Engineer: A lone phenylalanine sits beside the helices of this site on CutA, a divalent-cation tolerance protein from Methanomethylovorans.

The target sequence is: MIIIVHTTTANMDEAKSIANVLVKKGFAACVNMHPITSVYKWKGNVEEEGEVELSIKTTSEMLEKVKNTVNSMHSYELPALIWWPVDGEDKYAQWIIECVRKK

The starting 94-residue minibinder is: GEKLRRLKILLEALKEAKRRGLDKFSEGQSLSVVSFRVGDNEVIVVAIKSDGIAKIYVVVEDPNGDIVAVKVVEYNFDEAIEEYERLVKEEAAQ

Structure prediction before any mutation:
Amino acid sequence: MIIIVHTTTANMDEAKSIANVLVKKGFAACVNMHPITSVYKWKGNVEEEGEVELSIKTTSEMLEKVKNTVNSMHSYELPALIWWPVDGEDKYAQWIIECVRKK
Amino acid sequence: GEKLRRLKILLEALKEAKRRGLDKFSEGQSLSVVSFRVGDNEVIVVAIKSDGIAKIYVVVEDPNGDIVAVKVVEYNFDEAIEEYERLVKEEAAQ
């Protein structure tokens, strides 16, 4: 099953390091990286920060590898880590499956 | 124990990355991704150069594919190697 995993990093260098590890190891087929502005509440205060969003295209079989990589490399104590299943056009979904490891 | 083992693996990864010159960039190069083995572990080095500043992520993966150590190095490996030589020595004394 194809999934998208979402996380954010403090800056583009951190995002690139995580993305390159994920792709090189076959844990993700593709990682998109976008500068974003985040607004959130932290310890009672509304915060606004520049961050980088990572959109990670992978399979449900690789989820634990992706989580381990993100948690191990991330500078935040509580990194965003959410994911959801997606449908893909057959050839594109097959390409994702072929790019990632089976286990 | 396990802390000492992980410190030693990361120290050897840093030394091997230095021997390979992974803190040096060719003209016009801004990204390098290289992997190599240290014992049973795989090491991935992601070197990123931005505005004359290099950040180098040394990432150690165990045989199961799990990340067990990460060190972020700025500019070159010398300070990180010195730091980890001290940490190994201190941990081995306990």

Analyst: Every structure and binding effect here is computed rather than measured. Each step mutates the best design so far, the template.

Engineer: Does V to L at position 33 make this a weaker binder?

Analyst: Yes, it is predicted to be weaker. The first-strand side chain grows, but neither design has a reliable pose, so contacts cannot say why.

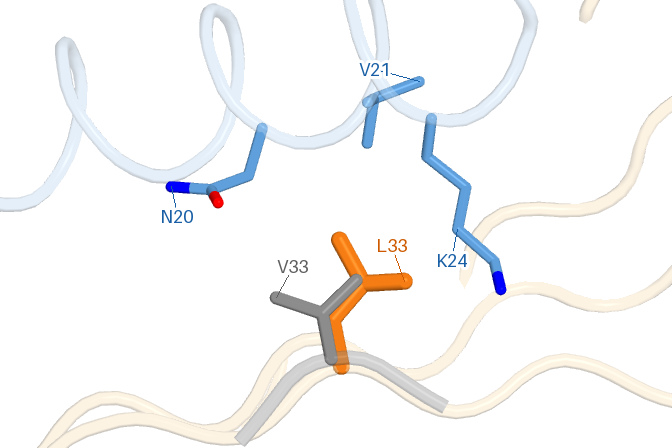
V to L at position 33 near target N20, V21 and K24, with the old side chain gray, the new one orange and target residues blue. The close-ups each come from a single predicted structure, whose polar contacts are dashed; some don't hold up in repeat predictions, and the text doesn't count them.

Engineer: Is E to F at position 42 deleterious to binding?

Analyst: Yes, deleterious in the prediction. An aromatic ring replaces a second-strand acid, and the binder's placement remains uncertain.

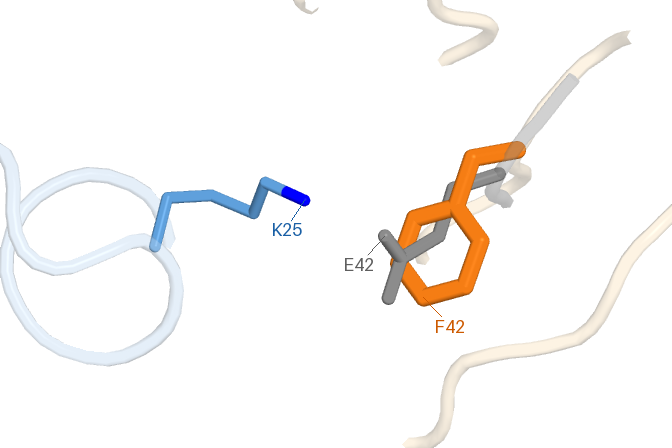
E to F at position 42, with target K25.

Engineer: Can L to V at position 31, I to L at 48, E to K at 61 and N to M at 64 out-bind the template?

Analyst: No, that variant is expected to fall short. The mutations span three strands and a loop, with no dependable pose to interpret. The start remains the template.

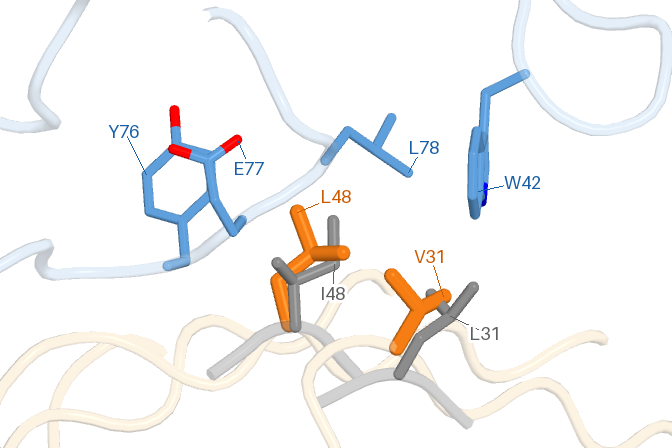
I to L at position 48 and L to V at 31, with the old binder overlaid on the new pose beside target W42, Y76, E77 and L78.

Engineer: Is S to D at position 35 worth it?

Analyst: Probably, yes. A gain in binding is predicted, and the mutation is kept. A credible pose emerges, with first-strand D35 against target K24, whose positive charge plausibly suits the acid.

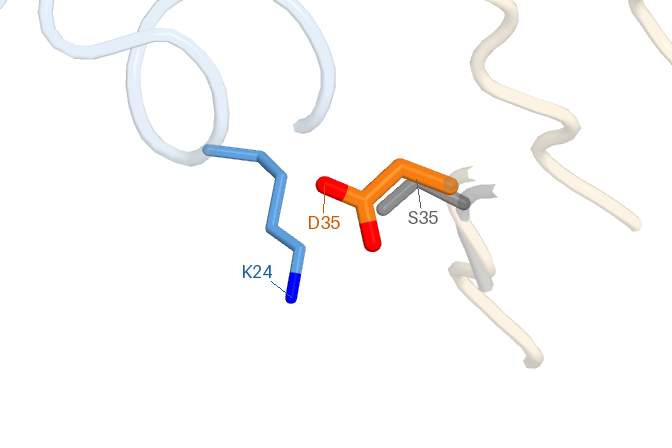
S to D at position 35, with target K24.

Engineer: Which way does affinity move with I to V at position 44 and V to L at 68?

Analyst: Upward, as modelled, so both carry forward. On the second strand, the smaller V44 keeps target K24 and K25 but leaves V21. Position 68, on the fourth, still only grazes target S72. These contacts don't explain the gain.

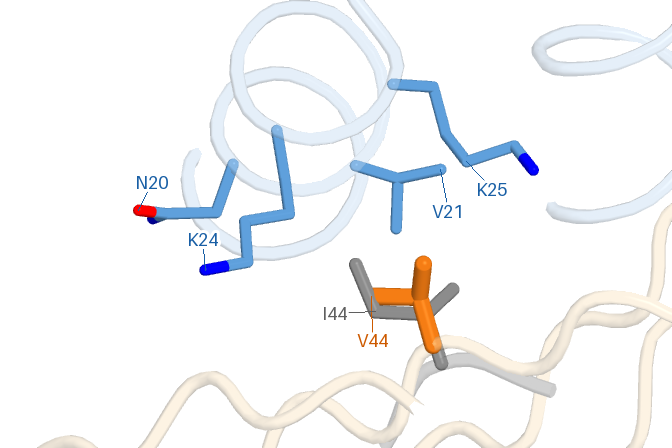
I to V at position 44, with target N20, V21, K24 and K25.

Engineer: Tell me whether E to R at position 42 and G to A at 65 affect binding.

Analyst: They seem to: predicted binding weakens sharply, and the pose becomes unreliable. In the template, E42 forms a salt bridge with target K25, and G65 a backbone hydrogen bond with target K65. Arginine may repel the lysine, or alanine may strain the backbone.

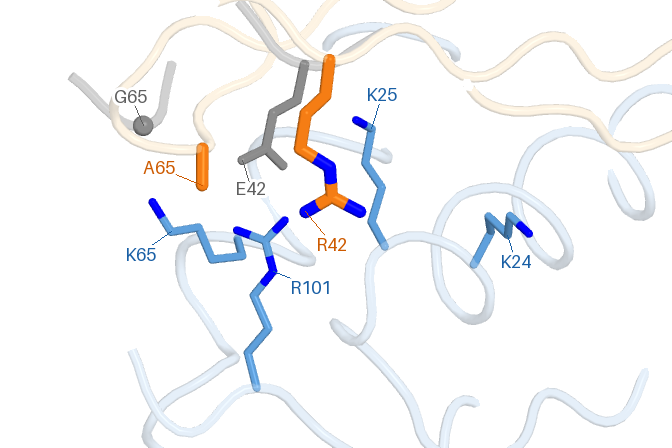
E to R at position 42 and G to A at 65, with target K24, K25, K65 and R101.

Engineer: Might K to H at position 55 and A to L at 69 make a weaker binder?

Analyst: Yes, weaker by prediction. On the third strand, the salt bridge from position 55 to target D13 fades to a light touch, plausibly because histidine is mostly uncharged. Position 69 shifts from target S72 to M73. Binder E42 gains a backbone hydrogen bond, but E61, G65 and I67 lose contacts.

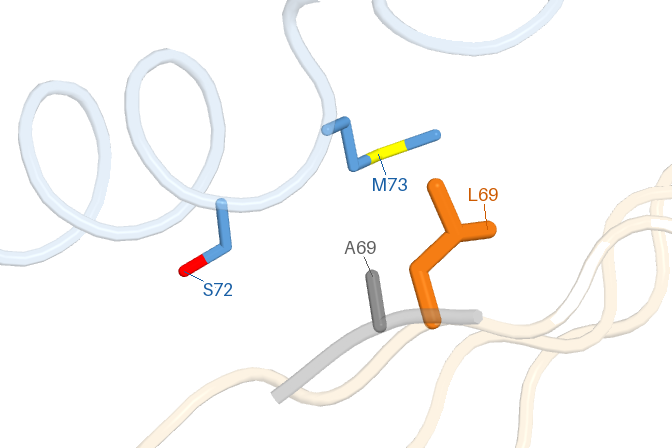
A to L at position 69, with target S72 and M73.

Engineer: Are V to L at position 46, Y to I at 57, E to I at 61 and A to L at 69 deleterious?

Analyst: Yes, severely so in the computation, with no trustworthy pose. Template V46 rests on target S17 and N20, and Y57 on S17 and M73. Binder E61 pairs with target K25, K65 and R101, salt bridges isoleucine cannot make, though no single culprit is isolated.

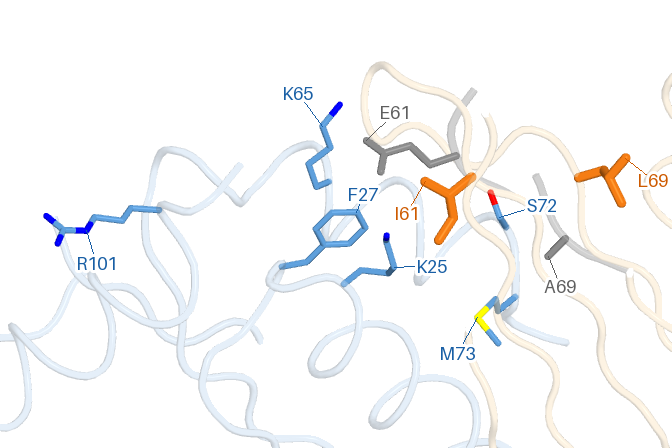
E to I at position 61 and A to L at 69, with target K25, K65, S72, M73 and R101.

Engineer: Can V to I at position 33, V to I at 59, I to P at 67 and R to E at 86 beat the template?

Analyst: No, predicted binding falls far short, and the placement is uncertain. Template V33 meets target N20 and K24, V59 meets V21 and M73, and helical R86 has no steady partner. Binder I67 lies against target F27, N68 and T69, with a backbone hydrogen bond to S72. Proline lacks an amide hydrogen and could disrupt that arrangement.

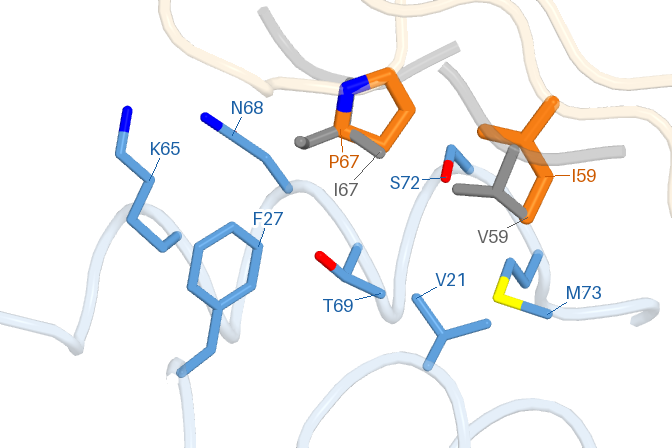
I to P at position 67 and V to I at 59, with target V21, F27, N68, T69, S72 and M73.

Engineer: Are S to K at position 32 and V to A at 44 worthwhile?

Analyst: Probably not; binding is predicted to fall steeply, leaving no clear pose. Binder S32 has no lasting target contact, while V44 leans on target K24 and K25. Alanine may be too short to reach their hydrocarbon stems.

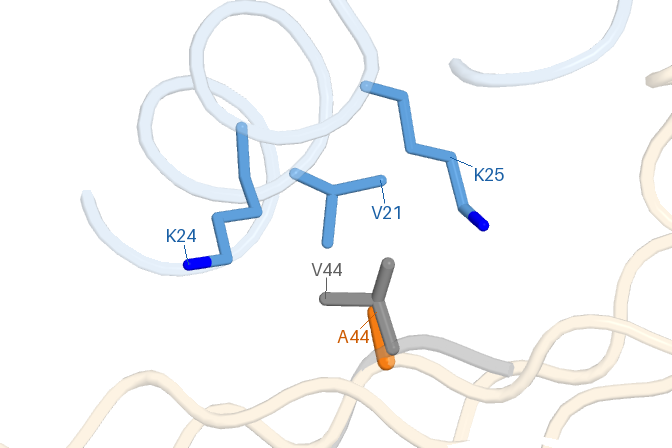
V to A at position 44, with target V21, K24 and K25.

Engineer: Where does affinity go with E to F at position 61 and L to N at 68?

Analyst: Computed affinity stays about level, and the template stands. Position 61 trades its salt bridges for packing against target V21, K25 and F27, while 68 stops brushing S72. Elsewhere, binder L31, E42 and V44 gain contacts as V59, G65 and I67 lose some. Nonpolar packing may offset the lost charge pairing.

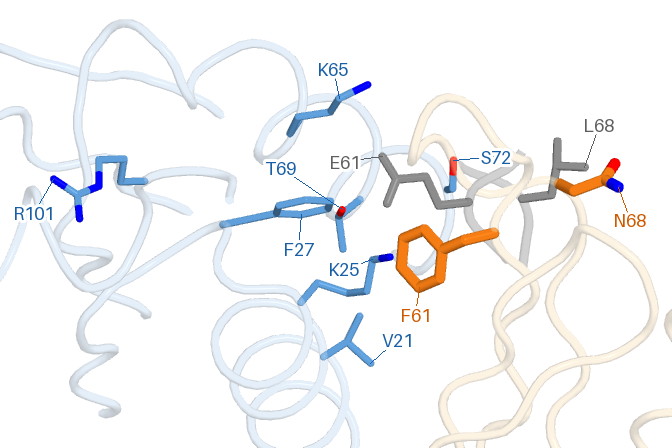
E to F at position 61 and L to N at 68, with target V21, K25, F27, K65, S72 and R101.

Engineer: Tell me whether E to H at position 42 and K to E at 55 matter.

Analyst: They seem to: modelled binding weakens. H42 swaps the salt bridge with target K25 for hydrogen bonds and packing, and E55 loses target D13, perhaps through like-charge repulsion. Binder E61 also releases target K25, and G65 its bond to K65.

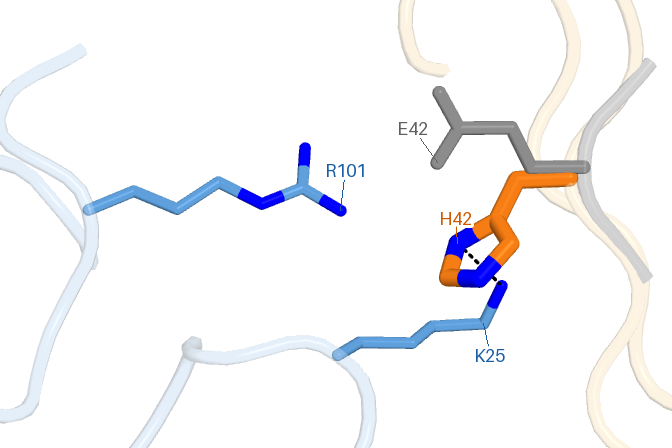
E to H at position 42, with target K25 and R101.

Engineer: I wonder whether V to F at position 59 and V to E at 73 make the binder weaker.

Analyst: It is predicted to be stronger, in fact, and both join the template. On the third strand, V59 touches target V21 and M73, whereas F59 reaches V21, K25, F27 and T69. Binder position 73 has no steady contact either way, so the ring probably helps by covering this largely nonpolar patch, although I67 loses its backbone bond to target S72.

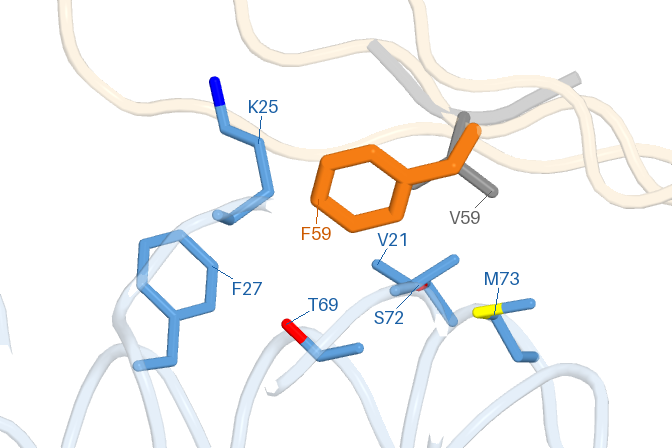
V to F at position 59, with target V21, K25, F27, T69 and M73.

Engineer: Are D to G at position 23, A to S at 47, Y to K at 75 and K to E at 89 deleterious?

Analyst: No, they are computed to be advantageous together, and all are kept. These loop, strand and helix positions make no stable target contact before or after, so the gain is unexplained.

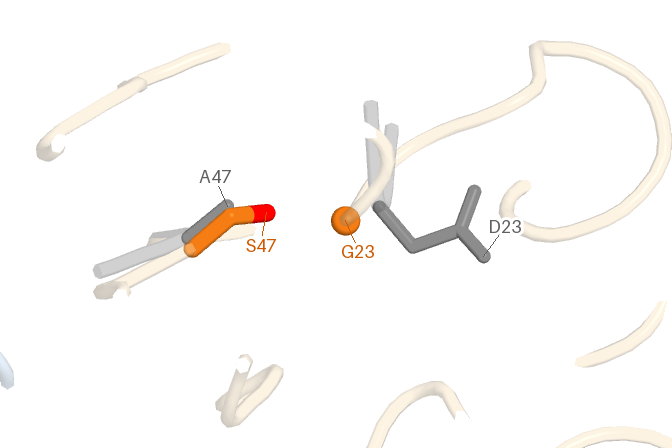
D to G at position 23 and A to S at 47, with no target residue close enough to draw.

Engineer: Can K to Q at position 55 out-bind the template?

Analyst: No, its predicted binding falls short. Neutral glutamine loses the salt bridge to target D13. Binder F59 also slips from target F27 to M73, and I67 gains T69. This lone mutation supports a role for positive charge at 55, consistent with the histidine and glutamate variants.

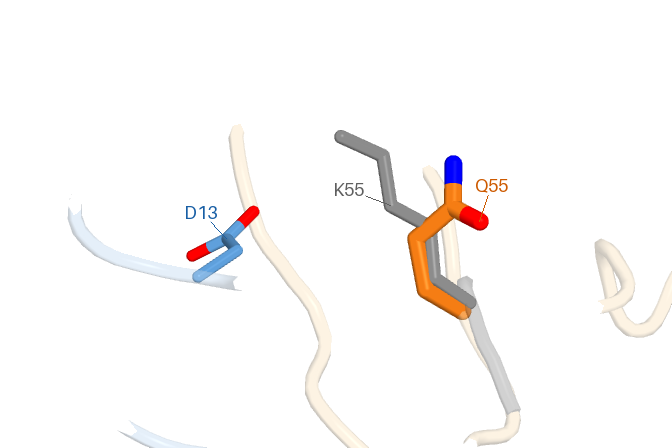
K to Q at position 55, with target D13.

Engineer: What about G to F at position 21, L to P at 31, S to I at 32 and F to V at 59? Worth it?

Analyst: Probably not; a large drop is predicted. V59 retreats to target V21 and M73, giving up K25, F27 and T69. Binder positions 21 and 32 still lack steady contacts, and 31 still skims target N20. Losing the ring probably hurts, and proline may also distort the first strand.

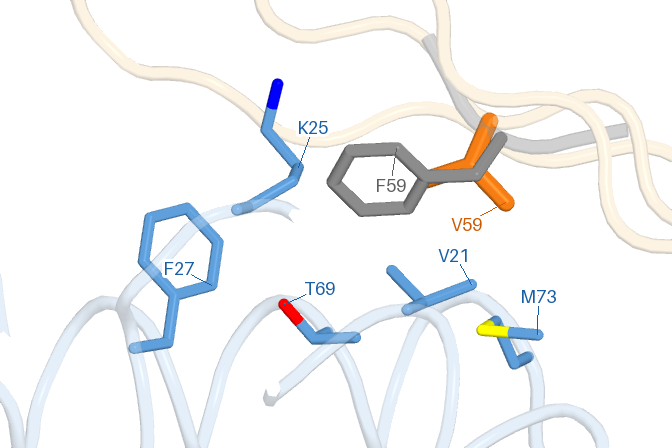
F to V at position 59, with target V21, K25, F27, T69 and M73.

Engineer: Which design is best overall?

Analyst: The template from step 14, with a confident modelled interface and far better predicted binding than the start. It carries G23, D35, V44, S47, F59, L68, E73, K75 and E89.

Its sequence is: GEKLRRLKILLEALKEAKRRGLGKFSEGQSLSVVDFRVGDNEVVVVSIKSDGIAKIYVFVEDPNGDILAVKVEEKNFDEAIEEYERLVEEEAAQ

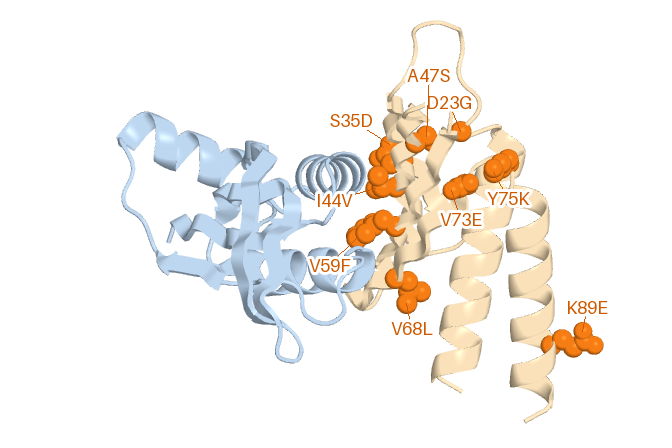
The final complex, with the target pale blue, the binder pale orange and side chains that differ from the start as orange spheres.

Engineer: So what does this target want from a binder?

Analyst: The predictions favor a sheet laid across its helices, with a nonpolar center. Aromatic F59 and aliphatic V44 and I67 cover the area around target V21 and F27, flanked by binder V33, V46, I48, Y57 and A69.

At the rim they favor complementary charges: acids at binder 35 and 42 for target K24 and K25, and lysine at 55 for target D13, which also hydrogen-bonds with binder S50. Position 61 appears to accept either an acid or an aromatic ring.

They disfavor removing the charge at 42 or 55, shrinking 44 or 59, replacing G65, and putting proline in the contacting strands, though most of those warnings rest on combined mutations.